# Nanobody design against a flagellar basal body rod protein

The target is a flagellar basal body rod C-terminal domain-containing protein from Gammaproteobacteria.

Target sequence: MDEIQLYLTPLTNNLEQLRAVSQNVSNINTPGYNAQSFASSFDGSQTLVHKVNGHSVRSTGQELNFAITGKAFFLIEKDSGRYITKNGSFHIDASKQLTHISGGKLLVDGAPMNLQGAEFSVSSTGEVSENGKVIGKINLVEPTTNAQLRPAGDGLYQLTEGGLLDVEGEVTQGAINTSNVNPAYEMSRLLQLSRHTESLQKAAQTYNEMLSKGISDIGGK

Starting nanobody, numbered sequentially along the chain: QVQLQESGGGLVQPGGSLRLSCAASGSIFSIIAQGWYRQTPGNQRELVATISSTDSIFYADSLKGRFTISRENAENTVYLQMNSLKPEDTAIYYCKYVIQDSDGEREQYWGQGTQVTVSS

Predicted starting complex, target first:
């Protein structure tokens, strides 16, 4: 029994890592996607973490696209909950609010903002101006190093542990953050993990065969 | 002009409680958001709790129900009830108001900060 557990724990860990690699590969082209990985603990457990930096910025020319530099995120209010995202793709809804593709609202100074329908712009520090007058500042936050994030779809994350830092960041209107997935690395990891999983399965099968043979030999014919 | 007056900080033993308050005075047209932040020396300011004019509330998950934000509109005051205090809660706590004028312009106002110390 204890020998079987020696194979089951590494096999389970391996399958979780394969899921993370598969998720990363599926999101190579998802704006603002944060690549998933695992961090090891002293007790042999592993914790899912998200890479919150290393995104490239791609110019789109769309006024309602925003990119942010570094570790900062936008704050989104959806269904009375609050979420963070690097996916800066927005549109203006019927209430004249900047609305994320998820249906959530961009937070400006802690609340959604109504635009008057005039020309607006966003400065590099996140200040929103309409007709040349600053009317608010986009909330930029950074998760603490102990933060844990749960994906909530459409590039949104919910904070499950840790806190949020109020940060200054750089915002670029007319651009979007790319995924920070490295495709070559992920494919190499996929192959490596697949072969390791196969080896663990074969070792567990061999151990079970040895147990069955030992029981049969004791019991005799 | 708007001025903020914070109170309620101090020294407390672990497991104790404090209630911070922050009253706004001056020319106040429309309060759209209020909040509490904390900061230790050499670190960036951490979001503790915020409340919007529509009662949308955020808490940092590390607080896990120990802190409660509330407001009293008649007094233009926001509160932070802090229970089960731990040494890691030691920081300077700042209140923040966001006030919108009649032209729709939003301005942020910060308190001077109040020290909270939880000694082991």
């Amino acid at each position: 029994m204890d020998e079987i557990q020696l194979y089951l724990t590494p096999l389970t860990n391996n399958l979780e890592q394969l899921r993370a690699v598969s998720q990363n590969v599926s999101n190579i082209n998802t704006p603002g996607y944060n690549a998933q990985s695992f961090a090891s603990s002293f007790d042999g457990s592993q914790t899912l973490v998200h890479k919150v930096n290393g995104h490239s910025v791609r110019s789109t020319g769309q006024e309602l696209n925003f990119a942010i530099t570094g570790k900062a995120f936008f704050l989104i209010e959806k269904d009375s909950g609050r979420y963070i995202t690097k996916n800066g793709s927005f549109h203006i809804d019927a209430s004249k609010q900047l609305t994320h593709i998820s249906g959530g609202k961009l937070l400006v100074d802690g609340a959604p903002m109504n635009l008057q329908g005039a020309e607006f712009s966003v400065s590099s520090t996140g200040e929103v101006s309409e007709n040349g007058k600053v009317i608010g500042k986009i909330n930029l936050v950074e998760p603490t190093t102990n933060a844990q994030l749960r994906p909530a779809g459409d590039g949104l994350y919910q904070l499950t542990e840790g806190g949020l830092l109020d940060v200054e960041g750089e915002v670029t209107q007319g651009a979007i953050n790319t995924s920070n997935v490295n495709p070559a690395y992920e494919m190499s990891r996929l192959l490596q993990l697949s072969r390791h999983t196969e080896s663990l399965q074969k070792a567990a099968q061999t151990y079970n065969e040895m147990l069955s043979k030992g029981i049969s030999d004791i019991g005799g014919k | 002009q708007v001025q903020l007056q914070e109170s309620g900080g101090g020294l407390v033993q672990p497991g104790g409680s404090l209630r911070l308050s922050c009253a706004a005075s001056g020319s106040i047209f429309s309060i759209i958001a209020q909040g509490w932040y904390r900061q230790t020396p050499g670190n960036q300011r951490e979001l503790v709790a915020t409340i919007s004019s529509t009662d949308s509330i955020f808490y940092a998950d590390s607080l896990k129900g120990r802190f409660t934000i509330s407001r009293e509109n008649a007094e233009n005051t926001v509160y932070l009830q802090m229970n089960s205090l731990k040494p890691e809660d030691t920081a300077i706590y700042y209140c923040k108001y966001v006030i919108q004028d009649s032209d729709g312009e939003r301005e942020q106002y910060w308190g001077q900060g109040t020290q909270v110390t939880v000694s082991s």

All structures and effects on binding are a prediction model's plausible guesses, not measurements.

## 1. Ala33Asn

Ala33Asn, in the binder's CDR1 loop, leaves predicted affinity about the same. Alanine rests against target Gly110, and the larger asparagine also reaches target Asp109, without evident benefit. The starting nanobody remains the parent sequence, the best design so far, on which the next variant is built.

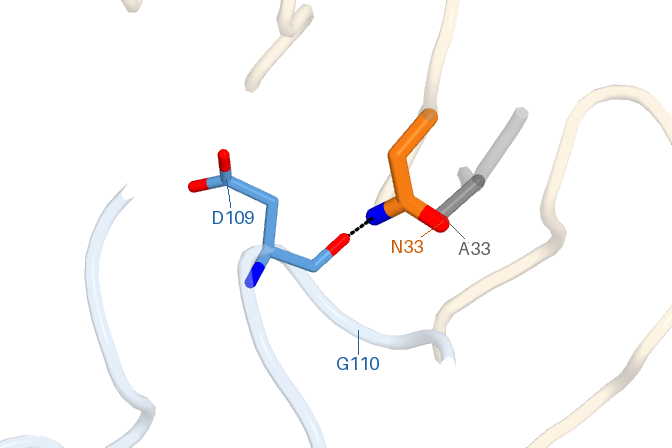
Ala33Asn, with the old side chain gray, the new one orange, and target Asp109 and Gly110 blue. Each close-up shows one of several predicted models, with close polar atoms joined by dashes; the description keeps to bonds found in a majority of the models.

## 2. Phe58Leu and Arg106Asn

With Phe58Leu in CDR2 and Arg106Asn in CDR3, predicted affinity falls sharply. In the parent sequence, Phe58 lies against target Arg82 and Leu164, while Arg106 hydrogen-bonds to the target backbone at Val108, Ala111 and Pro112. The variant cannot be placed reliably, and the blame cannot be divided between its substitutions.

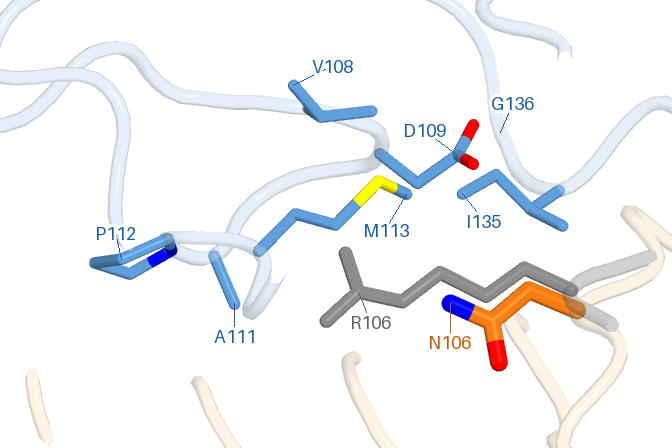
Arg106Asn, overlaid on the parent's pose, with target Val108, Ala111 and Pro112.

## 3. Arg106Trp

Arg106Trp underperforms badly in silico, yielding no dependable binding mode. Arginine offers the target backbone several hydrogen-bond donors on a flexible stalk, which tryptophan's rigid rings probably cannot imitate.

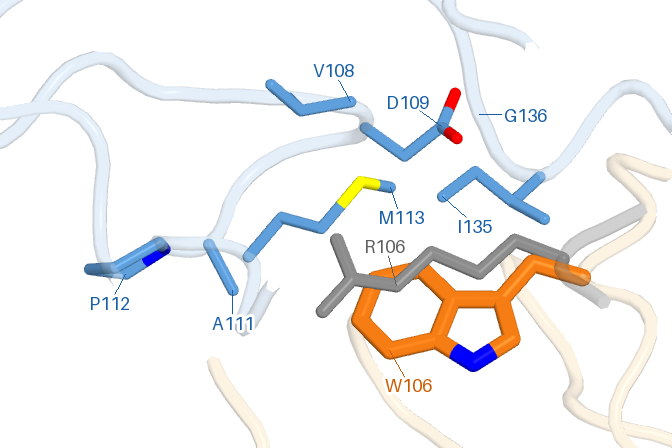
Arg106Trp, overlaid on the parent's pose, with target Val108, Asp109 and Ala111.

## 4. Glu105Met and Arg106Asn

Pairing Glu105Met with Arg106Asn in CDR3 is predicted to be very harmful. The parent's Glu105 touches target Lys133, but the variant's contacts are uncertain. Loss of the binder's Arg106 is common to every setback so far, although methionine may contribute here.

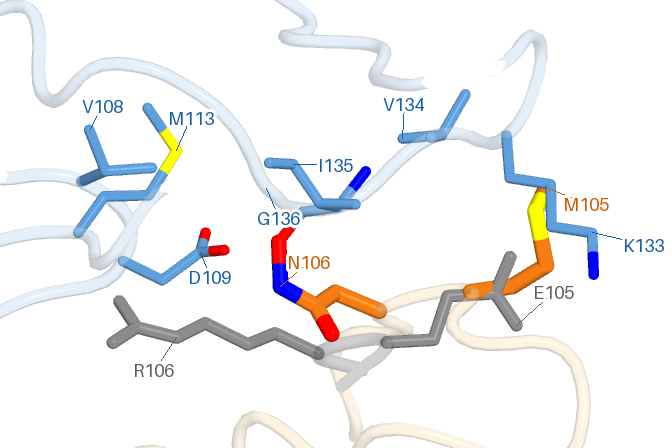
Glu105Met and Arg106Asn with target Asp109, Lys133 and Val134.

## 5. Ser102Glu

Ser102Glu, in CDR3, is predicted to be harmless but brings no gain. Neither side chain keeps a contact with the target, so the added charge apparently has no partner. The parent sequence stays unchanged.

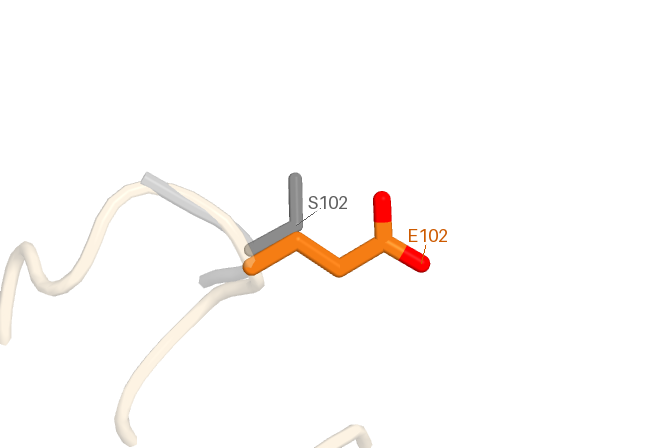
Ser102Glu, with no target residue near enough to draw.

## 6. Gln108Glu

With Gln108Glu in CDR3, predicted affinity rises greatly. Glutamine hydrogen-bonds to target Asp109, whereas glutamate has no lasting contact, and the nanobody shifts position. Binder Ile57 and Asp103 gain backbone hydrogen bonds to target Arg82 and Lys133 respectively, and binder Phe58 meets target Leu75. Binder Thr50 loses its hydrogen bond to target Arg82.

The binder's Arg106 also changes partners, releasing the backbone of target Val108 and Ala111. It now forms a salt bridge with target Asp109 and pairs backbone to backbone with target Val134. Repulsion between the new glutamate and target Asp109 may favor this arrangement, so the benefit seems indirect. This variant becomes the parent sequence.

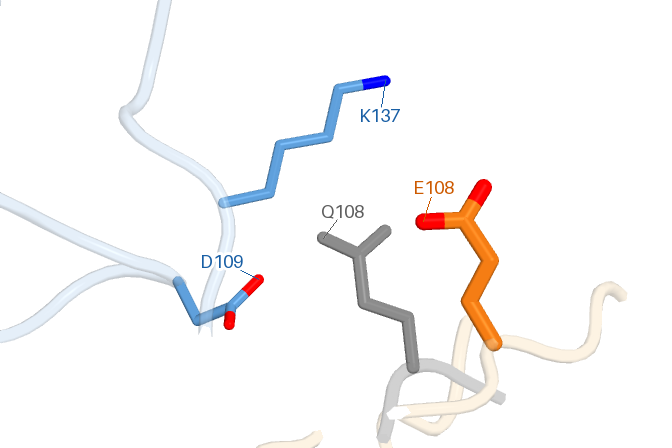
Gln108Glu with target Asp109 and Lys137.

## 7. Phe58Leu and Glu105Asp

Together, Phe58Leu and Glu105Asp roughly match the parent sequence in silico and are not retained. Leucine keeps the contact with target Arg82 and exchanges target Leu75 for Leu107, one hydrophobic neighbor for another. Binder Glu105 touches target Lys133 and hydrogen-bonds to the backbone of target Val134, while the shorter aspartate only grazes them.

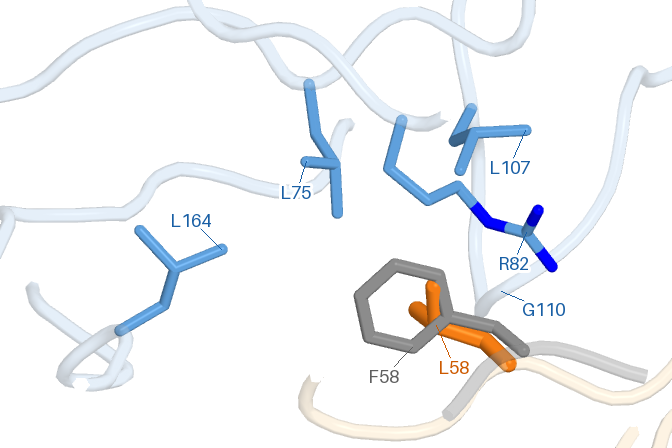
Phe58Leu with target Leu75, Arg82 and Leu107.

## 8. Phe58Leu

With Phe58Leu alone, the modelled interface deteriorates severely, and no trustworthy placement emerges. Removing the ring that lies against target Leu75 and Arg82 might seem the cause, yet the previous variant tolerates the same leucine. The contacts do not explain the difference.

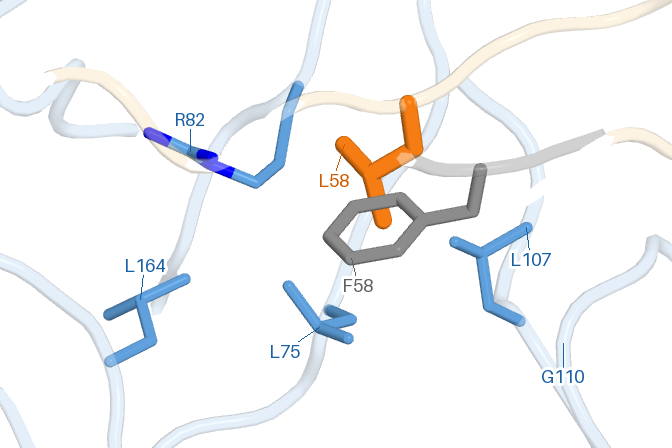
Phe58Leu among target Leu75, Arg82, Leu107 and Leu164.

## 9. Glu105Asp and Arg106Tyr

Predicted affinity falls steeply when Glu105Asp accompanies Arg106Tyr. The complex is too uncertain to assign new contacts, but neutral tyrosine cannot reproduce arginine's salt bridge to target Asp109, which may account for part of the loss.

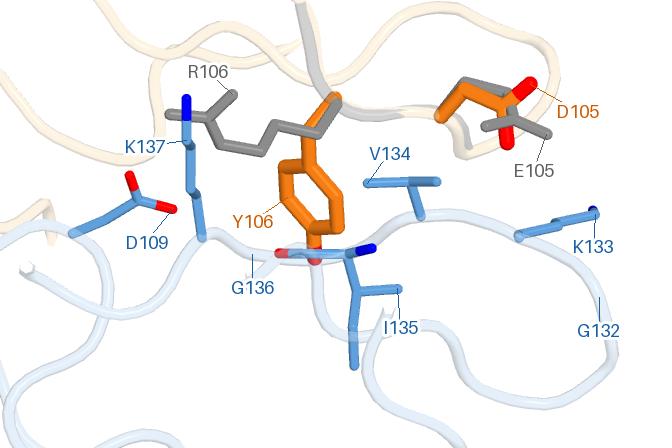
Glu105Asp and Arg106Tyr, overlaid on the parent's pose, with target Asp109, Lys133 and Val134.

## 10. Glu107Gln

Glu107Gln, in CDR3, makes little predicted difference and is set aside. Despite lying between two influential binder positions, neither residue steadily engages the target, so the charge here seems dispensable.

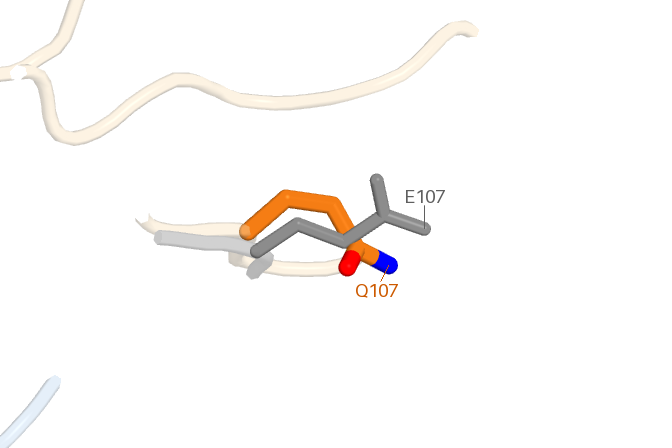
Glu107Gln, with no target residue within drawing range.

## 11. Arg106Asn

Arg106Asn by itself is predicted to be strongly harmful, leaving the nanobody's position unresolved. Arginine lies along the target strand from Val134 to Lys137 while pairing with target Asp109. Short, uncharged asparagine presumably cannot do both jobs, and this time no second substitution clouds the result.

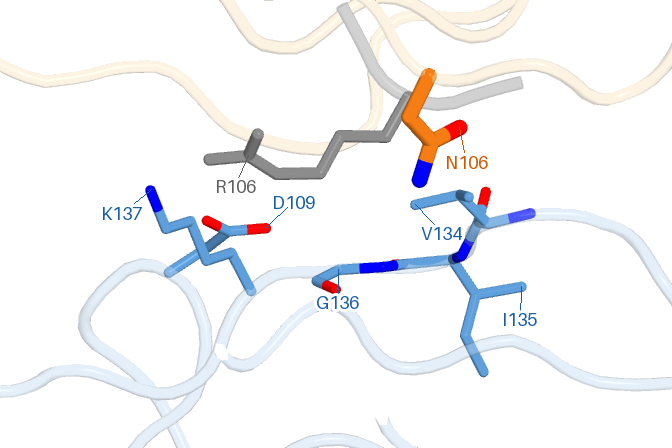
Arg106Asn, overlaid on the parent's pose, with target Asp109 and Val134 through Lys137.

## 12. Gln100Phe

Predicted affinity holds about level with Gln100Phe in CDR3. Glutamine has no regular partner, whereas phenylalanine finds hydrophobic target Ile135. Meanwhile binder Val98 loses touch with target Asp109, perhaps offsetting the gain. The parent sequence stands.

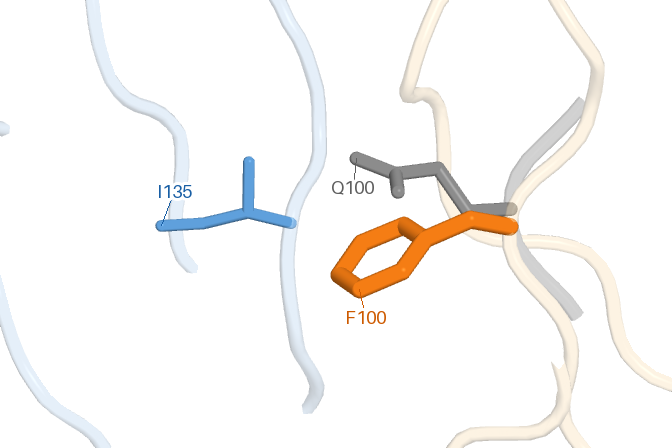
Gln100Phe with target Ile135.

## 13. Glu105Asp

On its own, Glu105Asp is predicted to be harmless, with no advantage to carry forward. Aspartate merely brushes target Lys133 and Val134, suggesting that glutamate's hydrogen bond to the latter's backbone matters little. This also points to Arg106Tyr as the likelier problem in variant 9.

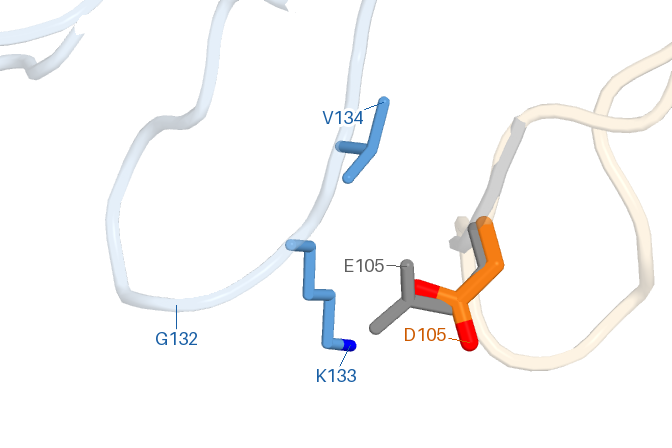
Glu105Asp with target Gly132, Lys133 and Val134.

## 14. Glu105Asp and Arg106Lys

The combination of Glu105Asp and Arg106Lys underperforms by a wide margin in silico and has no well-defined pose. Since Glu105Asp alone is tolerated, suspicion falls on lysine. It could in principle pair with target Asp109, so arginine's reach and flat guanidinium group probably matter beyond their positive charge.

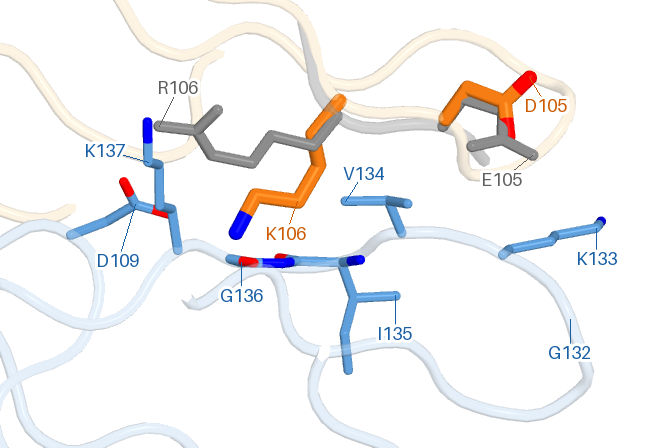
Glu105Asp and Arg106Lys, overlaid on the parent's pose, with target Asp109, Lys133 and Val134.

## 15. Ser56Tyr and Phe58Leu

With Ser56Tyr and Phe58Leu in CDR2, the modelled interface improves. Serine touches only target Ala111. Tyrosine spreads across target Glu77, Leu107, Gly110, Ala111 and Pro112 and hydrogen-bonds to Glu77, its ring and hydroxyl suiting a largely nonpolar patch with an acidic edge. Binder Leu58 sits against target Arg82 and Leu107.

Target Arg82 also gains a salt bridge with binder Asp61, though it loses the backbone hydrogen bond from binder Ile57 and comes near the like charge of binder Lys64. Given variant 8, tyrosine plausibly drives the gain, but it is not tested alone. Both substitutions enter the parent sequence.

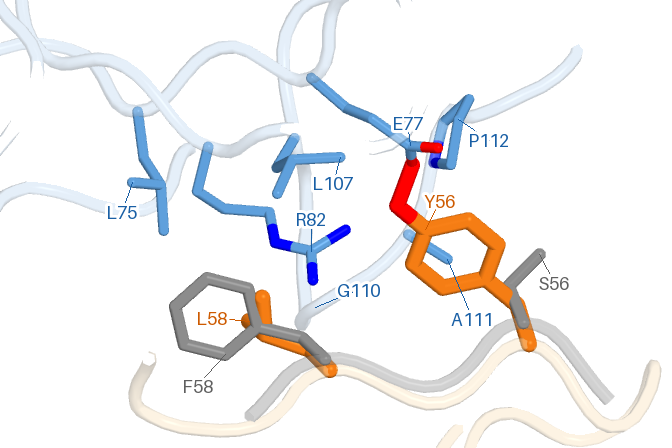
Ser56Tyr and Phe58Leu with target Glu77, Arg82, Leu107 and Ala111.

## 16. Ser52Phe and Gly104Ala

Ser52Phe in CDR2 and Gly104Ala in CDR3 make predicted affinity fall drastically. In the parent sequence, Ser52 skims target Ala111, and Gly104 lightly meets target Lys133 through Ile135. Phenylalanine might crowd the interface, or alanine restrict the loop, but neither is tested separately and the variant's placement is unreliable.

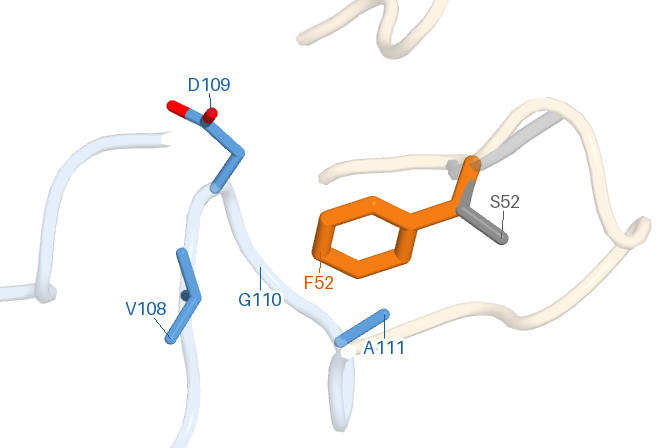
Ser52Phe, overlaid on the parent's pose, with target Val108 through Ala111.

## 17. Tyr56Arg and Asp103Phe

Under Tyr56Arg in CDR2 and Asp103Phe in CDR3, the modelled interface deteriorates greatly, with no credible binding geometry. The parent's Tyr56 covers the patch beside target Glu77, and its Asp103 makes a backbone hydrogen bond to target Lys133. Arginine may fit that patch poorly despite its complementary charge, or phenylalanine may disturb CDR3. The effects cannot be separated.

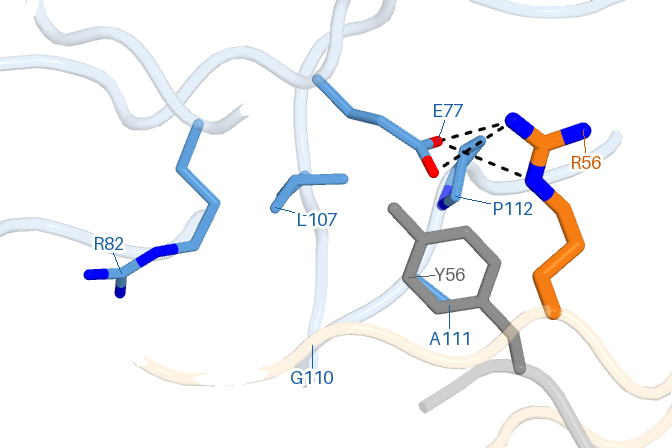
Tyr56Arg with target Glu77, Arg82, Leu107 and Pro112.

## What this target wants from a binder

The best design is variant 15, which carries Ser56Tyr, Phe58Leu and Gln108Glu and far outperforms the starting nanobody in silico.

Final sequence: QVQLQESGGGLVQPGGSLRLSCAASGSIFSIIAQGWYRQTPGNQRELVATISSTDYILYADSLKGRFTISRENAENTVYLQMNSLKPEDTAIYYCKYVIQDSDGEREEYWGQGTQVTVSS

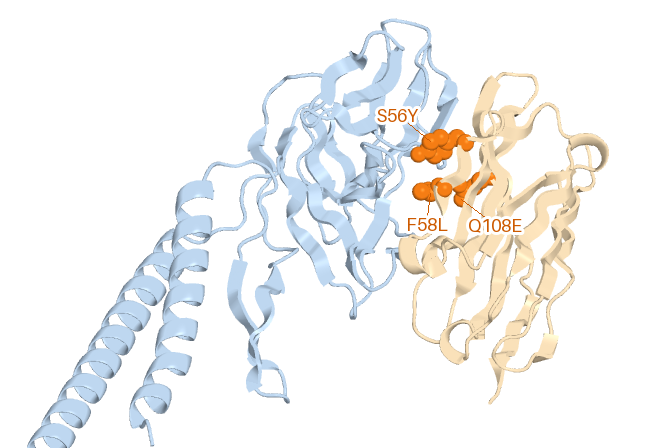
The final complex, with the target pale blue, the binder pale orange, and side chains that differ from the start as orange spheres.

Above all, the predictions favor arginine at binder position 106, paired with target Asp109 and lying along the target strand from Val134 to Lys137. They prefer glutamate to glutamine at 108, apparently for the pose it encourages. In CDR2, they favor tyrosine at 56, reaching target Glu77 and the neighboring nonpolar surface, together with leucine at 58.

The framework also carries part of the modelled interface. Binder Arg45 and Leu47 pair through their backbones with target Asp166 and Leu164, binder Tyr37 rests against target Asp166, and the binder's acidic Asp61 complements target Arg82.

The single substitutions tried at binder positions 33, 100, 102, 105 and 107 offer no predicted gain. The predictions argue against Phe58Leu alone, Ser52Phe with Gly104Ala, Tyr56Arg with Asp103Phe and, most consistently, replacing Arg106, probably even with lysine.